A binder for bacteriohemerythrin faces a mixed chemical surface: hydrophobic side chains on helices and loops lie beside histidines and charged groups. It must cover the former without stranding the latter away from water or a polar partner. Every structure and outcome discussed here is computed, and none is measured.

Target sequence: MALIAWRKAFEIGIEAVDHEHRELIELINQLHERLGEGATRETVAEFLGEIHAGISAHFALEERVMRELEYDEYADHKEDHETLLDDIRDIMDAFEEGSYADFEADLGAQLETWFSGHFRTKDARLHTFLHDRGM

The starting binder is a 73-residue minibinder that meets the target with two helices: SEEEKEKEEKQLILKFLAKLYAADQLLFKIIAIAVSGNGEEAAEELEEALEEFEEVIEEAKEAFEEIVEARNQ

Modelled complex:
């Protein structure tokens, strides 16, 4: 049974976005199942690679949406995406080198820290921009 | 005016992007829960994050519809 069943309420109605969100949720379900079964370091490294590829594809979609909506004035979003992908690659490298002592607990905490830091900065910029415009 | 219409549409686009990024933040928080969590506390955190994801997705959908409406005037 999947950890997260796809719900119609998850759909924005933009087919490309909904597709990529569905793919990410499927990756989440696969990762959770394999880690719950006592996955090896090699199995986790393979799933981190799939997560990196999935996030990269999702960011490419977001960049395409930004271009189609003519959001070029905020081109630093692309740089932020590349920085996060580099951070995830650093997690993958550290994991393959055996740097995590309790890799299931350490990995979850590392991912949360990196994602929270990334989106806190981005959210603050967008919030300030919207606030200055009464949105 | 044409200048005011462009300014309004740009604000709608930024609103939509803010909601899309909030949805992404929740998806990545869900990844972290799925990697590290088990038991009742993790299940509660997951369901709360999924409910927030649904709410933000609805807001993103509404923001996108506003952009479409503005472009069709």
């Amino acid at each position: 049974m999947a950890l997260i069943a796809w719900r119609k309420a998850f759909e924005i109605g933009i087919e490309a976005v909904d597709h990529e969100h569905r793919e990410l949720i499927e990756l989440i379900n696969q990762l959770h199942e394999r880690l719950g079964e006592g996955a090896t370091r090699e199995t986790v490294a393979e799933f981190l690679g799939e997560i990196h590829a999935g996030i990269s594809a999702h960011f490419a979609l977001e960049e395409r949406v930004m271009r189609e909506l003519e959001y070029d004035e905020y081109a630093d979003h692309k740089e932020d995406h590349e920085t996060l992908l580099d951070d995830i690659r650093d997690i993958m490298d550290a994991f393959e080198e055996g740097s995590y002592a309790d890799f299931e607990a350490d990995l979850g905490a590392q991912l949360e820290t990196w994602f929270s830091g990334h989106f806190r900065t981005k959210d603050a910029r967008l919030h300030t921009f919207l606030h200055d415009r009464g949105m | 005016s044409e200048e005011e219409k462009e300014k309004e549409e740009k604000q709608l686009i930024l609103k939509f992007l803010a909601k899309l990024y909030a949805a992404d933040q929740l998806l990545f928080k869900i990844i972290a829960i799925a990697v590290s969590g088990n038991g009742e506390e993790a299940a509660e955190e997951l369901e709360e994050a999924l409910e927030e994801f649904e709410e933000v997705i609805e807001e993103a959908k509404e923001a996108f519809e506003e952009i479409v409406e503005a472009r069709n005037q």

Edits always refer to the binder, and each round is compared with the running best.

## Round 1: position 17

The edit p.Leu17Phe replaces a helix 1 leucine that has no persistent target contact. Predicted binding is stronger, and the edit is kept. The ring lies against target Val65, Met66, Leu69 and Tyr71, probably filling a hydrophobic patch that leucine covers poorly.

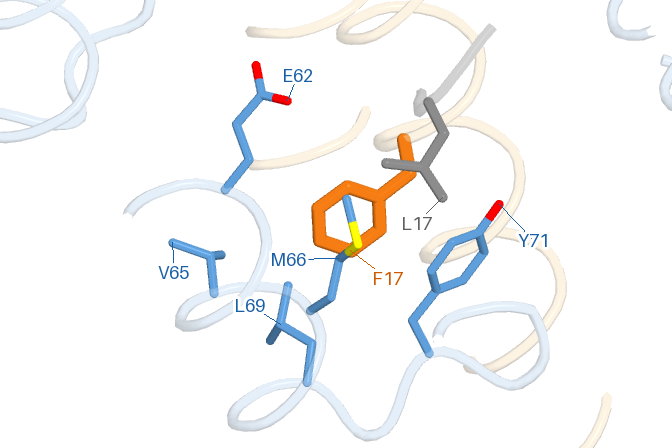
Binder p.Leu17Phe, old side chain gray and new orange, with target Val65, Met66, Leu69 and Tyr71 in blue. Throughout, dashed lines are the polar contacts of just the one model drawn; only those that persist from model to model count as bonds in the text.

## Round 2: positions 18, 22, 53 and 64

Before p.Ala18Glu/p.Ala22Met/p.Phe53Lys/p.Phe64Tyr, binder Ala18, Phe53 and Phe64 touch target Leu130, Phe10 and Ile14, respectively; Ala22 has no regular partner. The variant ranks far worse. Binder Glu18 meets target Leu126, while Lys53 only grazes target Phe10 and His21. Placing charges against hydrophobic surface is a plausible cause, though no edit is isolated.

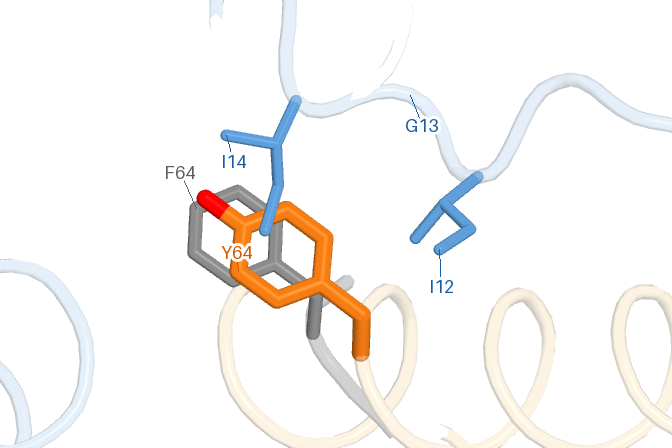
Binder p.Phe64Tyr beside target Ile12, Gly13 and Ile14.

## Round 3: positions 10 and 21

The pair p.Lys10Thr/p.Tyr21Phe alters a lysine salt-bridged to target Asp72 and a tyrosine touching target His77 and Leu126. Predicted binding is much weaker. Binder Phe21 finds target Met66, Tyr71, His77 and Lys122, but Thr10 loses the salt bridge, which may contribute to the drop.

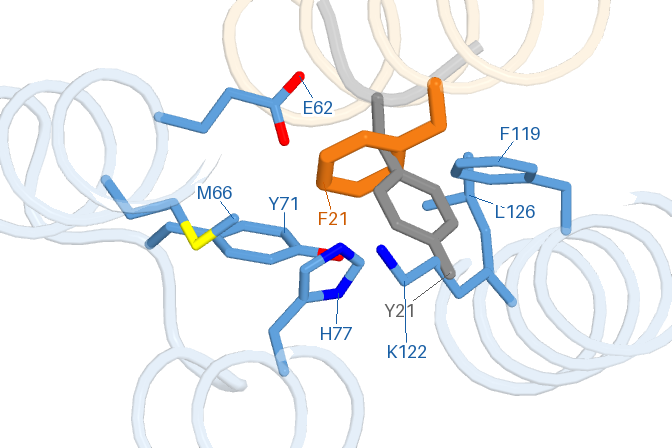
Binder p.Tyr21Phe among target Met66, Tyr71, His77 and Lys122.

## Round 4: positions 18, 30, 34 and 50

In p.Ala18Ile/p.Ile30Trp/p.Ala34His/p.Leu50Gln, the original residues contact, in order, target Leu130, Ile28, His32 (through a backbone hydrogen bond) and the group Ile4, Arg7 and Phe10. The calculation strongly disfavors the combination. Binder Trp30 reaches target Ile4 and Phe10, but His34 loses the hydrogen bond and Gln50 makes only glancing contact. Added bulk may unseat this end of helix 1.

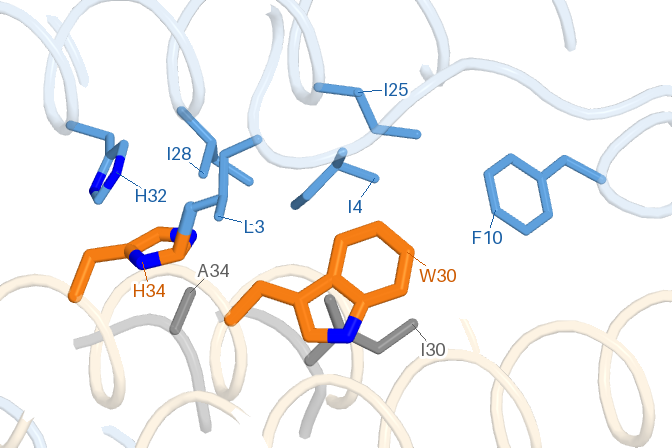
Binder p.Ile30Trp/p.Ala34His near target Leu3, Ile4, Phe10, Ile28 and His32.

## Round 5: position 46

On helix 2, p.Leu46Phe enlarges a residue resting on target Leu3 and Ile4. It scores below the running best. The ring keeps the same partners while binder Glu47 and Leu50 lose contact with target Arg7, suggesting that it disturbs its neighbors.

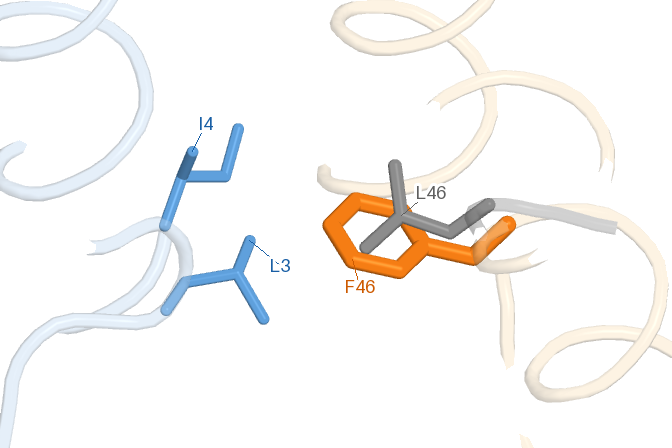
Binder p.Leu46Phe with target Leu3 and Ile4.

## Round 6: positions 25, 29, 31 and 57

Next comes p.Gln25Glu/p.Lys29Arg/p.Ile31Leu/p.Ile57Ser. Binder Gln25 hydrogen-bonds to the backbone of target Phe119, Lys29 has no lasting contact, Ile31 touches target Ile28 and Phe115, and Ile57 covers target Phe10 through Ile12. Predicted binding improves, and all four edits are carried forward.

Binder Ser57 hydrogen-bonds to the backbone of target Phe10, Leu31 nestles among target Ile28, Ile51 and Leu111, and Glu25 rests on target Phe119. Binder Asp24 also gains a hydrogen bond to target His21. Both polar pairing and repacking may help, but their shares cannot be separated.

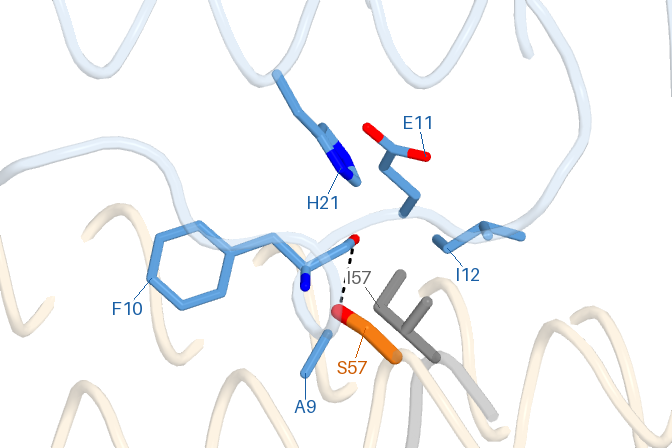
Binder p.Ile57Ser beside target Phe10, Glu11 and Ile12.

## Round 7: positions 12 and 17

The edits p.Leu12Ile/p.Phe17Tyr change a leucine without a steady partner and the ring on target Val65, Met66, Leu69 and Tyr71. The design ranks worse. Binder Ile12 remains unengaged, and Tyr17 retains only target Val65 and Met66, perhaps because its hydroxyl suits the nonpolar patch poorly.

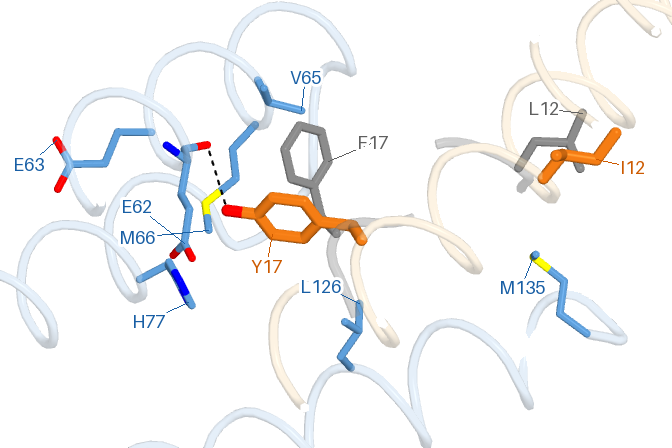
Binder p.Leu12Ile/p.Phe17Tyr with target Glu62, Val65, Met66 and Met135.

## Round 8: positions 17 and 29

With p.Phe17Leu/p.Arg29Lys, that same ring and an arginine lacking stable contacts revert to their starting identities. Predicted binding is reduced. Binder Leu17 reaches target Met66 and Tyr71 but misses Val65 and Leu69. Together with round 1, this points to incomplete coverage of the patch.

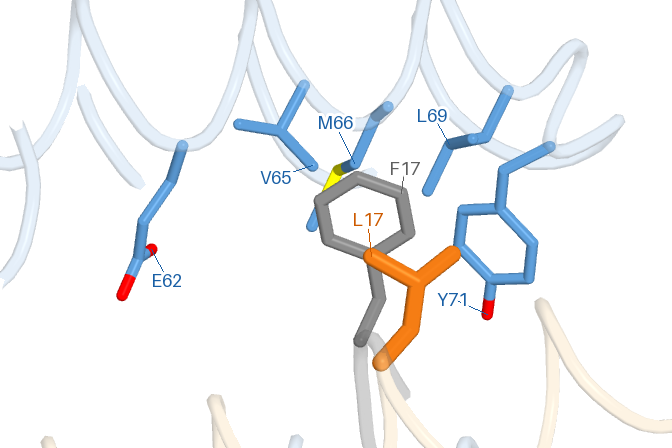
Binder p.Phe17Leu facing target Val65, Met66, Leu69 and Tyr71.

## Round 9: positions 22, 35, 50 and 58

This round tests p.Ala22Gly/p.Val35Phe/p.Leu50Gln/p.Glu58Asp. Binder Ala22 has no steady partner, Val35 sits among target Leu31, Leu35, Leu107, Gly108 and Leu111, Leu50 touches target Ile4 and Arg7, and Glu58 meets target Ala9. The result scores below the running best.

Binder Phe35 keeps valine's partners and Gln50 hydrogen-bonds to target Arg7, but the Ala9 contact and the backbone bond to target His32 disappear. Crowding by the ring or a helix loosened by glycine could be responsible.

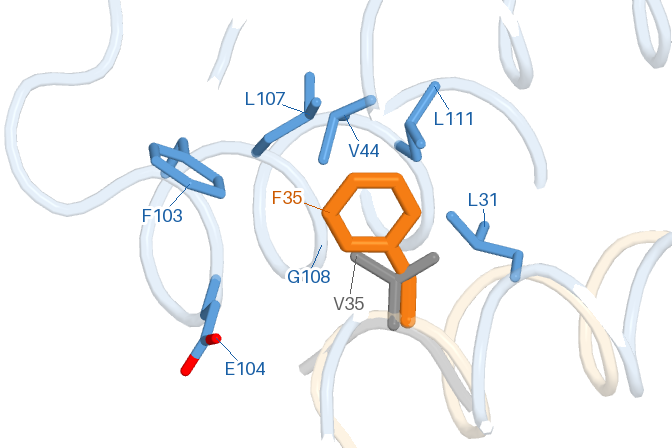
Binder p.Val35Phe amid target Leu31, Leu107, Gly108 and Leu111.

## Round 10: position 17

The edit p.Phe17Trp enlarges the ring on target Val65, Met66, Leu69 and Tyr71. It is disfavored by the calculation. Tryptophan touches target Leu61 and Val65 instead, and nearby binder residues lose target Tyr71 and Asp72. The indole seems too large to sit as phenylalanine does.

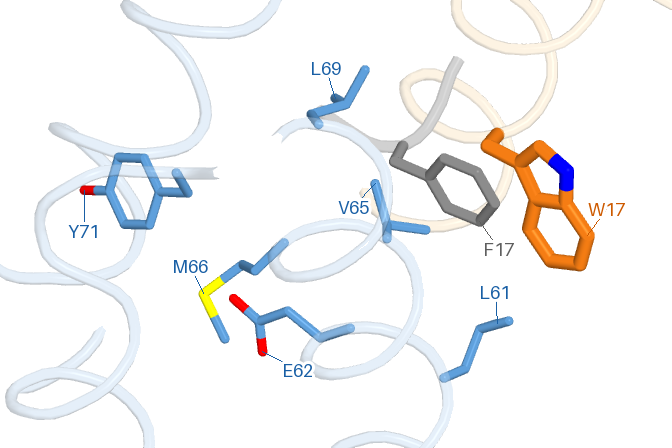
Binder p.Phe17Trp near target Leu61, Val65, Met66 and Tyr71.

## Round 11: position 10

Alone, p.Lys10Val replaces the lysine paired with target Asp72. Predicted binding is greatly reduced. Valine merely brushes target Arg133 and Met135, suggesting that lysine's reach, charge or greater helix preference matters here, as it may in round 3.

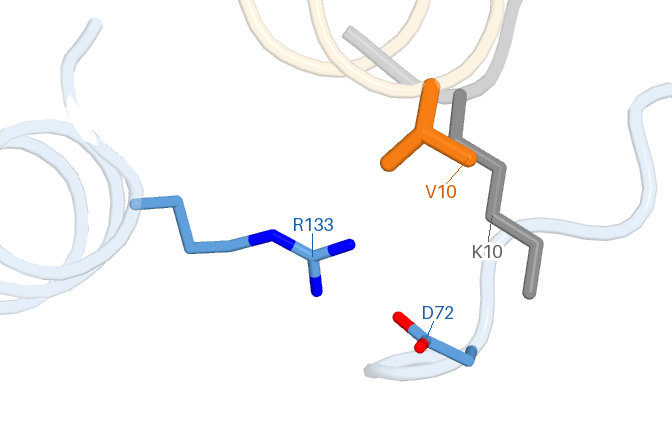
Binder p.Lys10Val with target Asp72 and Arg133.

## Round 12: position 67

In p.Ile67Phe, the outgoing isoleucine just skims target Leu69. Predicted binding is essentially unchanged, and the edit is not kept. The ring settles on that leucine, while binder Lys10 loses its salt bridge. The effects may cancel, or the bridge may be only part of lysine's value.

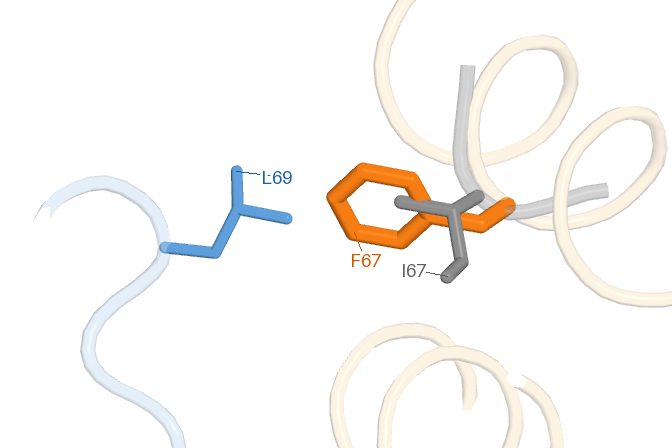
Binder p.Ile67Phe beside target Leu69.

## Round 13: positions 11, 35, 54 and 71

The set p.Gln11Phe/p.Val35Leu/p.Glu54Trp/p.Arg71Leu spans both helices. Binder Gln11 touches target Met135, Val35 occupies the target's leucine cluster, Glu54 forms a salt bridge with target Arg7, and Arg71 grazes target Glu68 and Leu69. The variant ranks far worse. Its position on the target cannot be predicted reliably, so contacts offer no explanation.

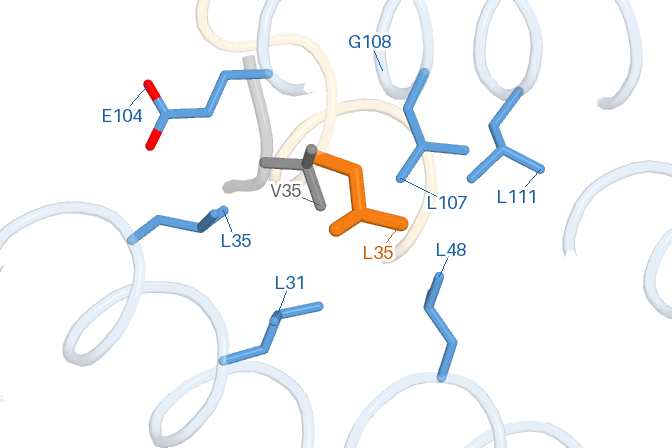
Binder p.Val35Leu with target Leu31, Leu35, Leu107 and Leu111.

## Round 14: position 14

The edit p.Leu14Ile moves the branch point of a side chain lying against target Tyr71 and Glu73. Predicted binding is weaker. Isoleucine contacts target Phe129, Leu130 and Met135 instead, and the bridge to target Asp72 is lost. Branching nearer the backbone may shift helix 1 off this target loop.

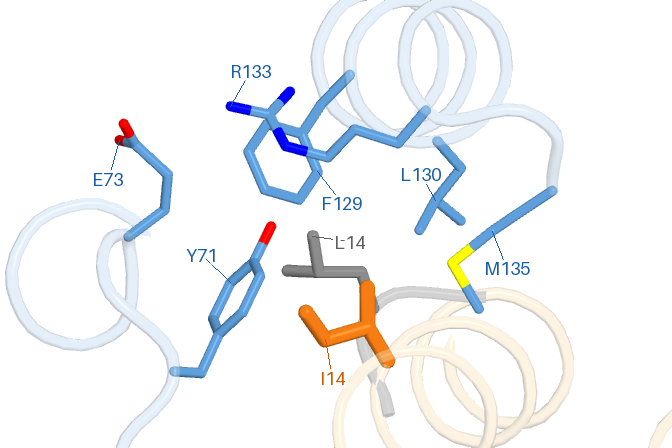
Binder p.Leu14Ile among target Tyr71, Glu73, Phe129 and Leu130.

## Round 15: position 16

With p.Phe16Arg, a charged side chain replaces the ring on target Ile14. The design scores far below the running best. Arginine finds no lasting partner, and neighboring contacts with target Tyr71 and Asp72 are lost. The ring probably helps anchor this stretch of helix.

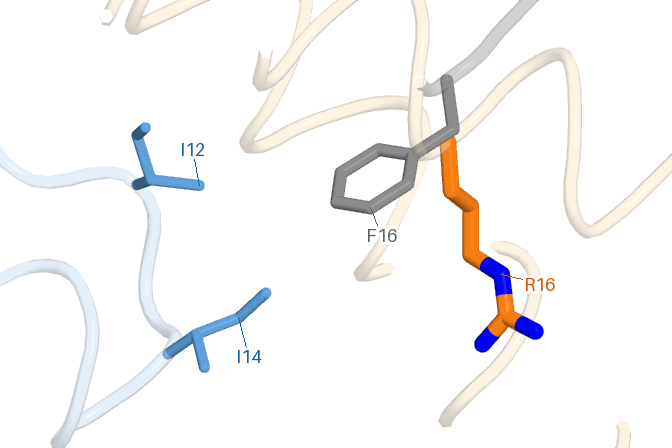
Binder p.Phe16Arg near target Ile12 and Ile14.

## Round 16: positions 21 and 64

The pair p.Tyr21Ala/p.Phe64Trp changes a tyrosine touching target His77, Phe119 and Lys122 and a phenylalanine on target Ile14. The calculation favors it, and both edits are kept. Binder Trp64 stays on target Ile14, while Ala21 hardly reaches the target. These contacts do not explain the gain, and neither edit can be credited alone.

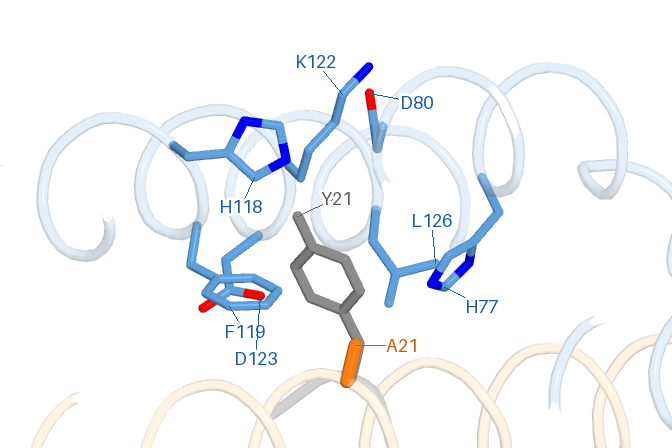
Binder p.Tyr21Ala facing target His77, Phe119 and Lys122.

## What the predictions favor

The best design combines the edits of rounds 1, 6 and 16 and ranks far better than the start, with a confidently predicted interface: SEEEKEKEEKQLILKFFAKLAAADELLFRILAIAVSGNGEEAAEELEEALEEFEEVSEEAKEAWEEIVEARNQ

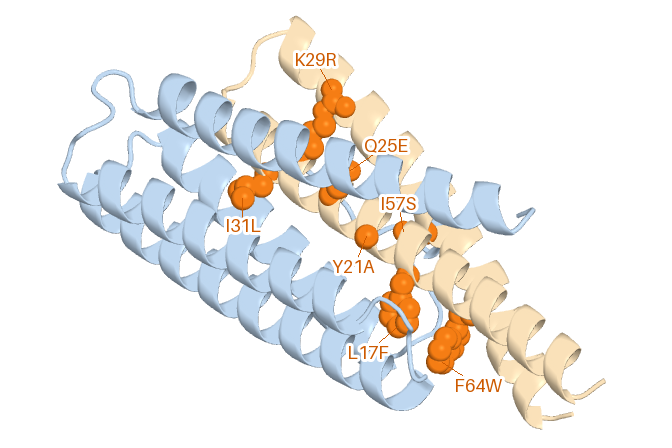
The final complex, target pale blue and binder pale orange, with side chains changed from the start as orange spheres.

On binder helix 1, the predictions favor phenylalanine at 17 over leucine, tyrosine or tryptophan. They also prefer leucine to isoleucine at 14, hydrophobic Phe16 against target Ile14, and long, positive Lys10 near target Asp72. Farther along, binder Leu27, Phe28, Leu31 and Val35 supply modelled hydrophobic packing, and Asp24 hydrogen-bonds to target His21 and His58.

On helix 2, the favored design covers the target's N-terminal segment with hydrophobic Leu46, Leu50, Phe53 and Trp64. Acidic Glu47 and Glu54 pair with target Arg7, and small, polar Ser57 bonds to the target backbone, although most of these choices are not tested singly.

The predictions argue against charges on hydrophobic patches, short branched residues at binder position 10, and extra bulk where a side chain already fits, as at binder position 46.